Scientist: The binder covers a surface made mostly of loops, rich in aromatic side chains, on a bacterial endonuclease/exonuclease/phosphatase domain-containing protein.

The target sequence is: MSFSVMSLNLRFGFAEDGPNNWVHRRCAYEPLLAEFPRDFYAFQEVNDFQATYLAHLLPDYCYIGQRPSAPERWQNNLLFYHKRWRCVHQEHFYLSATPDIPSRFEGSHWPRQCTMGIFDNDYCQTVLVNTHFDFDAEVQIRSARLIRERLRKHTAVGPIVIMGDFNSTPDSGCFAEFTTAKNDGCPTFCNAFSPPFIGTHHKFTGINGGAAIDWILYRGKLIVEHACVITRRFAERYPSDHYPVIAGFSCFSD

The starting minibinder, of 83 residues, is: SDEEFIKKVAKEYIERLEEEFGDDVDVEFDEEFEEKLERFFANMFLYFDDREEFASFIKDNLEEVLYDFLQDLDYKLDKFPFF

Folding the sequences together gives this model.
């Protein structure tokens, strides 16, 4: 049994990026999605009109991650899933000391969010996480701890895949928070990518990928079949100021 | 004109920011800030059906609009002194 994922920070649609405004670059998405069909897409910085556009391109998918109290048009972390999967559980929470209400950790620039779902396809269950971290290193560490704590009760479900824009690199404290074994009952993760890391935040330049801040982390009985950073244009446009990152997994058979 | 409308909405928005956050933010609401906000609002306006819908959205979502605008500024400035 296998499944595949993509993570992509869309660059929110209200951003004023001149020739790279959403209305000019959204045409890149149809060919991107056609070339790289995935079981799950984790998108960050998604305004409602961007979600509507993507939903039209993905008629065989549902999504979760709309904040319950979000104003219309506000950006969210959306997790699209192919209808061959059923969403049997979902959570949406803020990365804060009070995760169930709109809030942020002290030091956070924005109220950051995490989307989590459990998906079943009659053969296996998997846990998917989509998040977008703030810039402050201590906030990032606290955010990673919160996510790991929230995942404690789901470790027996099956494999766990964490995706998103972490605004930090694999040599950071927050990466170590996910990947270093601790005696705390919370899950520990592996990186789907191996060094040397390809930068993922190219800022629409296409010639300087910057830092590798978009991650796919996993835990459980999984083999990484592929992991790639997609650095090309589609319809003569970059889809975003970030590169899409993809991975494919196969489950150990029982 | 839509340009005059956007300038009015931006000015009213800045007045509300000064009332709600004037002492709490380390940001100068100067001509440069206002010009950047006007460009940001002009792009936002493309995704609304009419002027009333847009103006209501800005009015009803003071903090959320601010967070989006500050996020846009951080991308363009590499460092944002506001936070």
């Amino acid at each position: 049994m296998s499944f595949s994922v993509m993570s992509l920070n869309l660059r929110f649609g209200f951003a004023e990026d001149g020739p790279n405004n959403w209305v000019h670059r959204r045409c890149a998405y149809e060919p991107l999605l056609a070339e790289f069909p995935r079981d799950f897409y984790a998108f960050q910085e998604v305004n409602d009109f961007q979600a509507t556009y993507l939903a039209h391109l993905l008629p065989d998918y549902c999504y979760i991650g709309q904040r319950p109290s979000a104003p219309e048009r506000w950006q969210n972390n959306l997790l699209f899933y192919h209808k061959r999967w059923r969403c049997v559980h979902q959570e949406h929470f803020y990365l804060s000391a009070t995760p169930d209400i709109p809030s942020r950790f002290e030091g956070s620039h924005w109220p950051r969010q995490c989307t989590m779902g459990i998906f079943d396809n009659d053969y296996c269950q998997t846990v998917l996480v989509n998040t977008h971290f703030d810039f402050d290193a201590e906030v990032q560490i606290r955010s990673a701890r919160l996510i790991r704590e929230r995942l404690r009760k789901h470790t027996a479900v099956g494999p766990i895949v964490i995706m998103g824009d972490f605004n930090s690199t694999p040599d950071s404290g927050c990466f170590a928070e996910f990947t270093t074994a601790k005696n705390d009952g919370c899950p520990t993760f592996c990186n789907a990518f191996s060094p040397p890391f390809i930068g993922t935040h190219h800022k629409f330049t296409g010639i300087n990928g910057g830092a590798a801040i978009d991650w796919i982390l996993y835990r459980g009985k999984l083999i990484v079949e592929h992991a790639c950073v997609i650095t090309r244009r589609f319809a003569e446009r970059y889809p975003s100021d970030h590169y899409p990152v993809i991975a494919g997994f196969s489950c150990f058979s029982d | 004109s839509d340009e005059e409308f956007i300038k009015k909405v931006a000015k009213e928005y800045i007045e509300r920011l000064e009332e709600e956050f004037g002492d709490d933010v380390d940001v100068e609401f100067d001509e440069e800030f206002e010009e950047k906000l006007e460009r940001f609002f002009a792009n936002m306006f493309l995704y609304f059906d009419d002027r009333e819908e847009f103006a209501s959205f800005i009015k009803d979502n003071l903090e959320e609009v601010l967070y989006d605008f500050l996020q846009d500024l951080d991308y363009k400035l590499d460092k944002f002194p506001f936070f």

How do they meet?

Colleague: Binder helix 2 lies over target F12 and F14, helix 3 meets target R73, and helix 4 reaches target R11, W74, Q75 and W110. All the structures and binding effects here are computed, not measured. Each variant is built from and compared with the best design so far, the reference.

Scientist: What does F83S do at the end of the binder's tail?

Colleague: F83 only grazes target R104 and H109. The mutation is predicted to be helpful, and it enters the reference. Serine just brushes target H201 and D241, but binder Y75 gains a hydrogen bond to target D241, and binder F80 settles against target H109 and F135. Removing the ring may let the tail sit better.

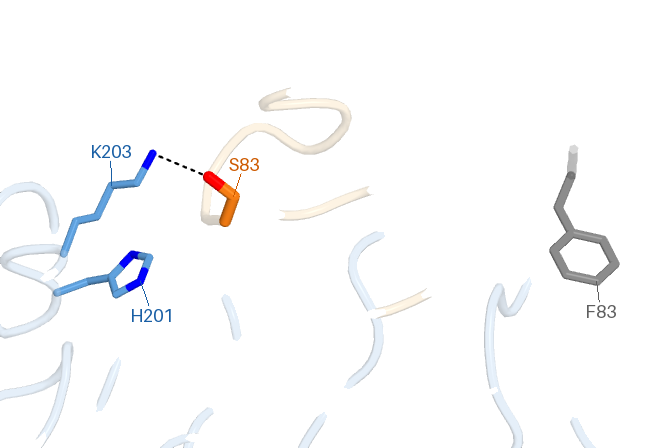
F83S near target H201 and K203, with the old side chain gray, the new one orange and target residues blue. Throughout, dashed lines are the polar contacts of just the one model drawn; a bond that most other predictions lack is treated as absent in the text.

Scientist: And D78Y+F80Q+F82V, also in the tail?

Colleague: D78 forms a salt bridge with target K203, F80 rests on target H109 and F135, and F82 lies against target N167, S168, A211 and I213. Together the mutations are predicted to be very harmful. None of the new residues keeps a lasting contact, and binder Y75 loses its hydrogen bond. The tail seems to lose its hold, though no single mutation can be blamed.

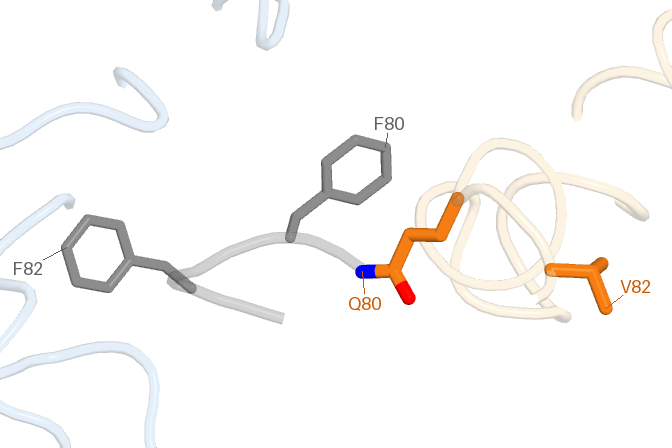
The binder mutations F82V and F80Q.

Scientist: How does N43R+N61E+F82Y fare?

Colleague: N43, in helix 2, hydrogen-bonds to target N21 and the backbone of target F14 and A15. Loop residue N61 touches target P71, and F82 occupies the patch around target I213. The prediction is strongly harmful, with no reliable placement of the binder. Arginine may be too long for the close-range bonds asparagine makes, but the other mutations could contribute.

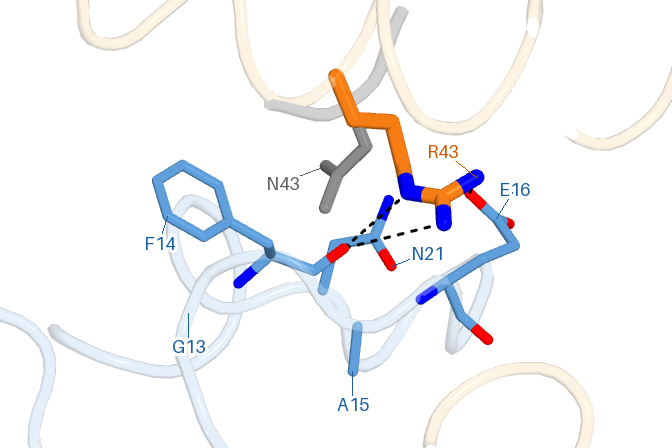
N43R beside target F14, A15, E16 and N21.

Scientist: What about E64Y alone?

Colleague: E64, in helix 4, leans on target P71 and W74. The swap is predicted to be harmless but brings no gain, so the reference stays. Tyrosine covers the same residues, which may explain the tie, while binder E53 loses its salt bridge to target R73.

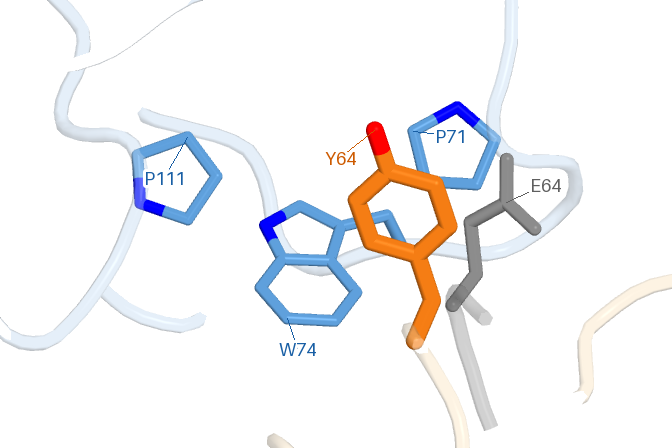
E64Y with target P71, W74 and P111.

Scientist: What happens with N43Q+Y47Q+E64F?

Colleague: N43 and E64 have the contacts just described. Y47, in helix 2, nestles against target F14, W22, V23 and F49 and hydrogen-bonds to the V23 backbone. This set is predicted to be very harmful. Q43 still bonds to target N21 but loses the backbone bonds, Q47 gives up target W22 and V23 while its backbone bonds to target R73, and F64 keeps the old partners. A poorer fit along helix 2 is a plausible cause.

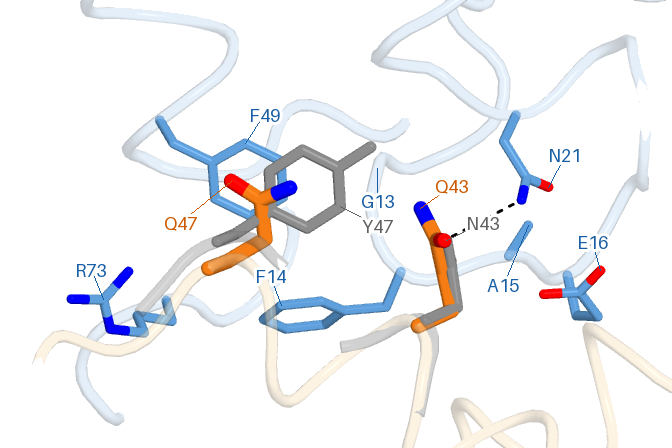
Y47Q and N43Q among target F14, A15, N21, F49 and R73.

Scientist: And N61F+F82S+S83H?

Colleague: N61 touches target P71, F82 holds the patch around target I213, and S83 skims target H201 and D241. In the predictions, this is also very harmful. F61 stays on target P71, but S82 merely brushes target R104, H83 finds no stable partner, and binder Y75, K76 and F80 lose contacts. A loosened tail may be responsible.

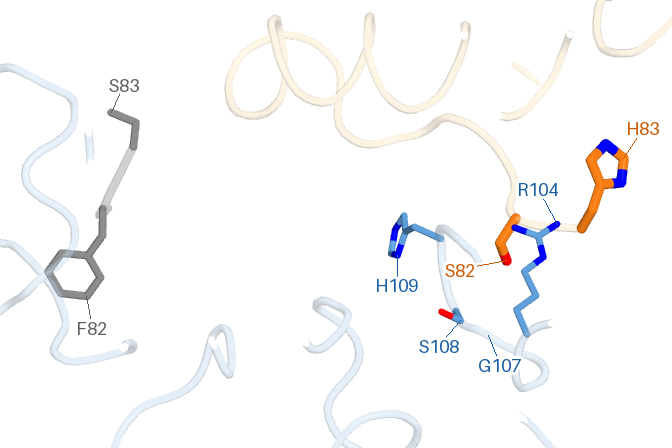
F82S and S83H near target R104, G107, S108 and H109.

Scientist: What does D68F do in helix 4?

Colleague: D68 sits against target F12 and hydrogen-bonds to target Q75. Replacing it is predicted to be harmful. The ring touches target F12, F14, W74 and Q75 but cannot make that bond, and binder Q71 loses its own bond to target E45. Added nonpolar contact apparently fails to repay the lost polar ones.

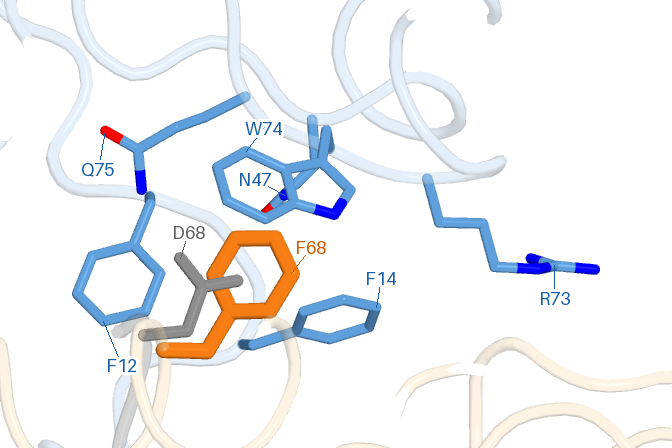
D68F surrounded by target F12, F14, W74 and Q75.

Scientist: How about R39M+Y47F+D72K?

Colleague: R39, in helix 2, hardly reaches target E16, and Y47 bonds to the target V23 backbone. D72, in helix 4, pairs with target R11 and bonds to the target E16 backbone, close to the like charge of target D17. The combination is predicted to be severely harmful, and no dependable complex emerges. Lysine could be repelled by target R11, and phenylalanine lacks tyrosine's hydroxyl, but these effects cannot be separated.

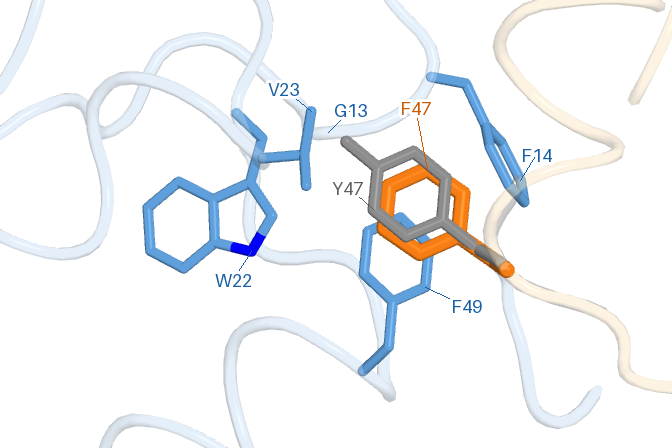
Y47F with target F14, W22, V23 and F49.

Scientist: What comes of E53I in helix 3?

Colleague: E53 makes the salt bridge to target R73. This mutation alone is predicted to be very harmful, leaving the binder's position uncertain. That bridge disappears harmlessly with E64Y, so the contacts do not fully explain the result.

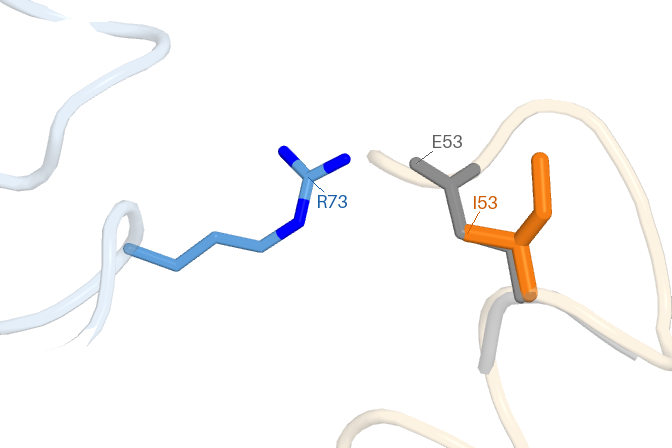
E53I next to target R73.

Scientist: And E64Y+D72N+F82Y?

Colleague: E64 rests on target P71 and W74, D72 lies by target R11, E16 and D17, and F82 covers the patch around target I213. These are predicted to be helpful together, and the variant becomes the reference. Y64 keeps its partners, while Y82 has no persistent contact. N72 loses the salt bridge, but keeps the target E16 backbone bond and touches target A15. Relief of repulsion from target D17 could be the benefit, although D72N is not tested alone.

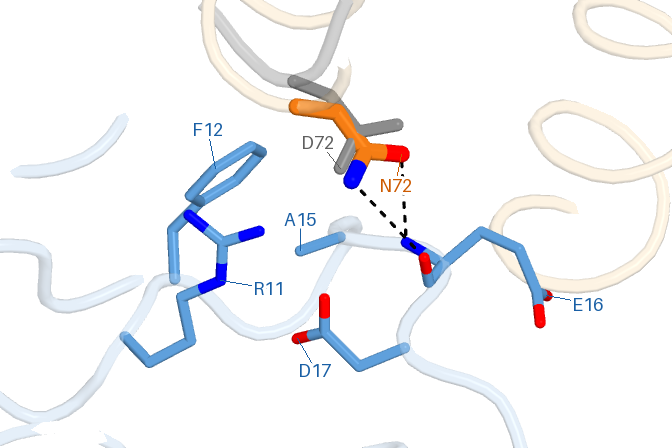
D72N near target R11, A15, E16 and D17.

Scientist: What does E28P+Y47H+F80I do?

Colleague: Loop residue E28 has no regular target partner, and F80 now only grazes target R104. Y47 touches target F14, W22 and F49, with hydrogen bonds to target V23 and R73. The predicted effect is harmless, with no real gain, so the reference is unchanged. P28 stays unengaged, H47 retains target F14, F49 and R73, and I80 touches target H109 and bonds through its backbone to target R104. Histidine's ring seems an adequate substitute, or gains and losses may cancel.

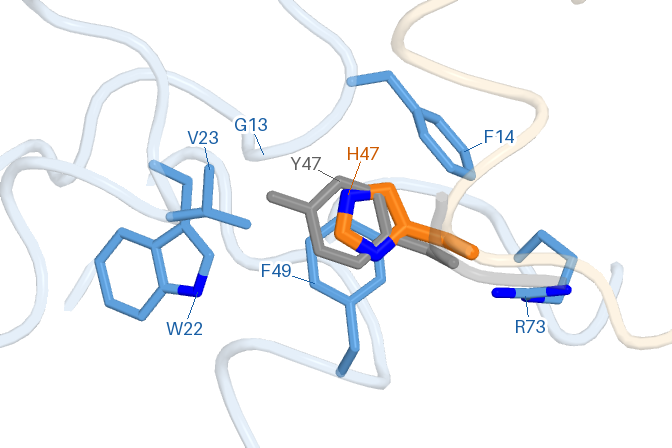
Y47H beside target F14, W22, V23, F49 and R73.

Scientist: What about Y47H+F57Y+F80I?

Colleague: Y47 and F80 start as before, and F57, in helix 3, lies against target R73. This variant is predicted to be helpful and takes over as the reference. H47 again meets target F14, F49 and R73, Y57 stays on R73, and I80 has no lasting contact. Binder N61 regains its touch on target P71. Comparison with the previous variant points to F57Y, though E28P is also absent, and the contacts show no clear role for the added hydroxyl.

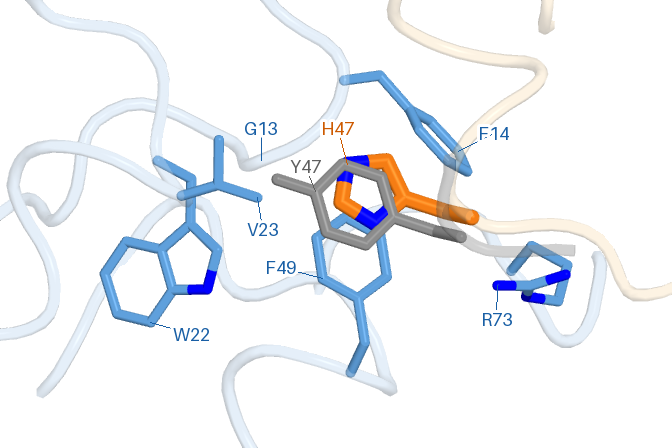
Y47H with target F14, W22, V23, F49 and R73.

Scientist: How does H47R fare?

Colleague: H47 rests on target F14 and F49, and its backbone bonds to target R73. Arginine is predicted to be very harmful, and the binder finds no convincing position. A long, positive side chain probably suits this aromatic patch poorly, especially near target R73.

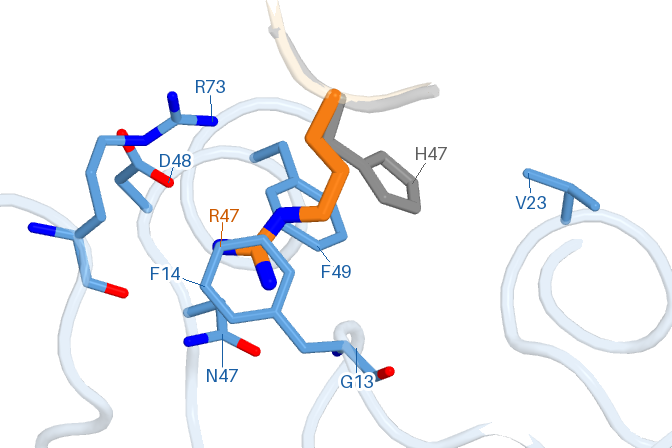
H47R among target F14, V23, D48, F49 and R73.

Scientist: And F48I+N61D+N72D?

Colleague: Loop residue F48 touches target F14 and R73, N61 meets target P71, and N72 sits on target A15 and E16. Strongly harmful is the prediction here. I48 and D61 keep those partners, D72 restores both the bridge to target R11 and the like charge near target D17, and binder H47 loses its backbone bond, although the tail gains contacts. Renewed repulsion or the lost ring at binder position 48 could be the cost.

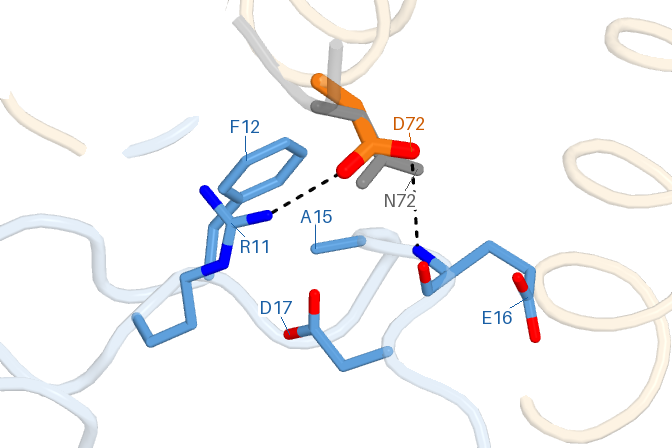
N72D beside target R11, A15, E16 and D17.

Scientist: What happens with F40D+Y57W+D68E?

Colleague: F40, in helix 2, covers target F12 and F14, and Y57 leans on target R73. D68 touches target F12 and hydrogen-bonds to target W74 and Q75. The set is predicted to be very harmful, with no trustworthy bound arrangement. Placing a charge against the target's phenylalanines is a likely problem, and the larger W57 and E68 may also fit badly.

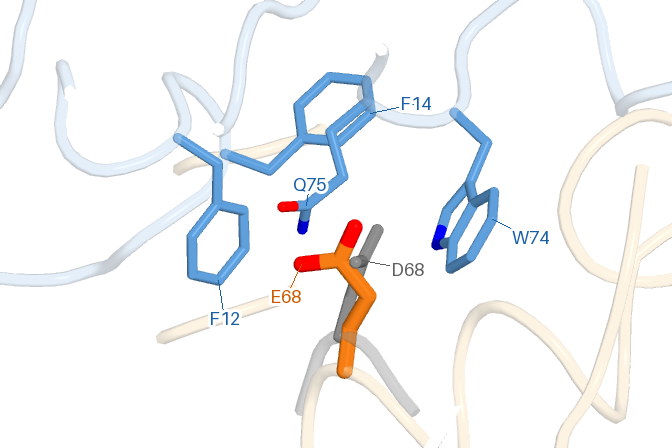
D68E with target F12, F14, W74 and Q75.

Scientist: Which design comes out best overall?

Colleague: The one carrying Y47H+F57Y+E64Y+D72N+F80I+F82Y+F83S. It is predicted to be far better than the start, with a confidently modelled interface.

Its sequence is: SDEEFIKKVAKEYIERLEEEFGDDVDVEFDEEFEEKLERFFANMFLHFDDREEFASYIKDNLEYVLYDFLQNLDYKLDKIPYS

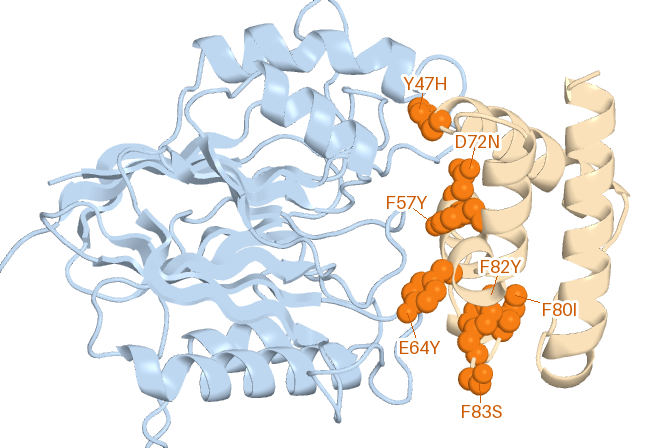
The whole final complex, with the target pale blue, the binder pale orange and side chains that differ from the start as orange spheres.

Scientist: So what does this target want from a binder?

Colleague: The predictions favor nonpolar cover over target F12 and F14, supplied by binder F40, M44 and F48, with tyrosine or histidine at binder position 47 against target F49. In the best design, binder Y57 lies on target R73, binder Y64 on target P71 and W74, and binder Y67 and L70 on target W110.

Among these, they favor polar side chains that make well-placed hydrogen bonds: binder N43 and neutral N72 to the target backbone from F14 to E16, and binder D68 and Q71 to target Q75. A small serine is preferred to phenylalanine at the binder's end.

The clearest things to avoid in the binder are arginine at 47, isoleucine at 53 and phenylalanine at 68. With less certainty, since the mutations come in groups, the predictions also disfavor charge at 40 or 72, longer side chains at 43, and small ones in place of the ring at 82.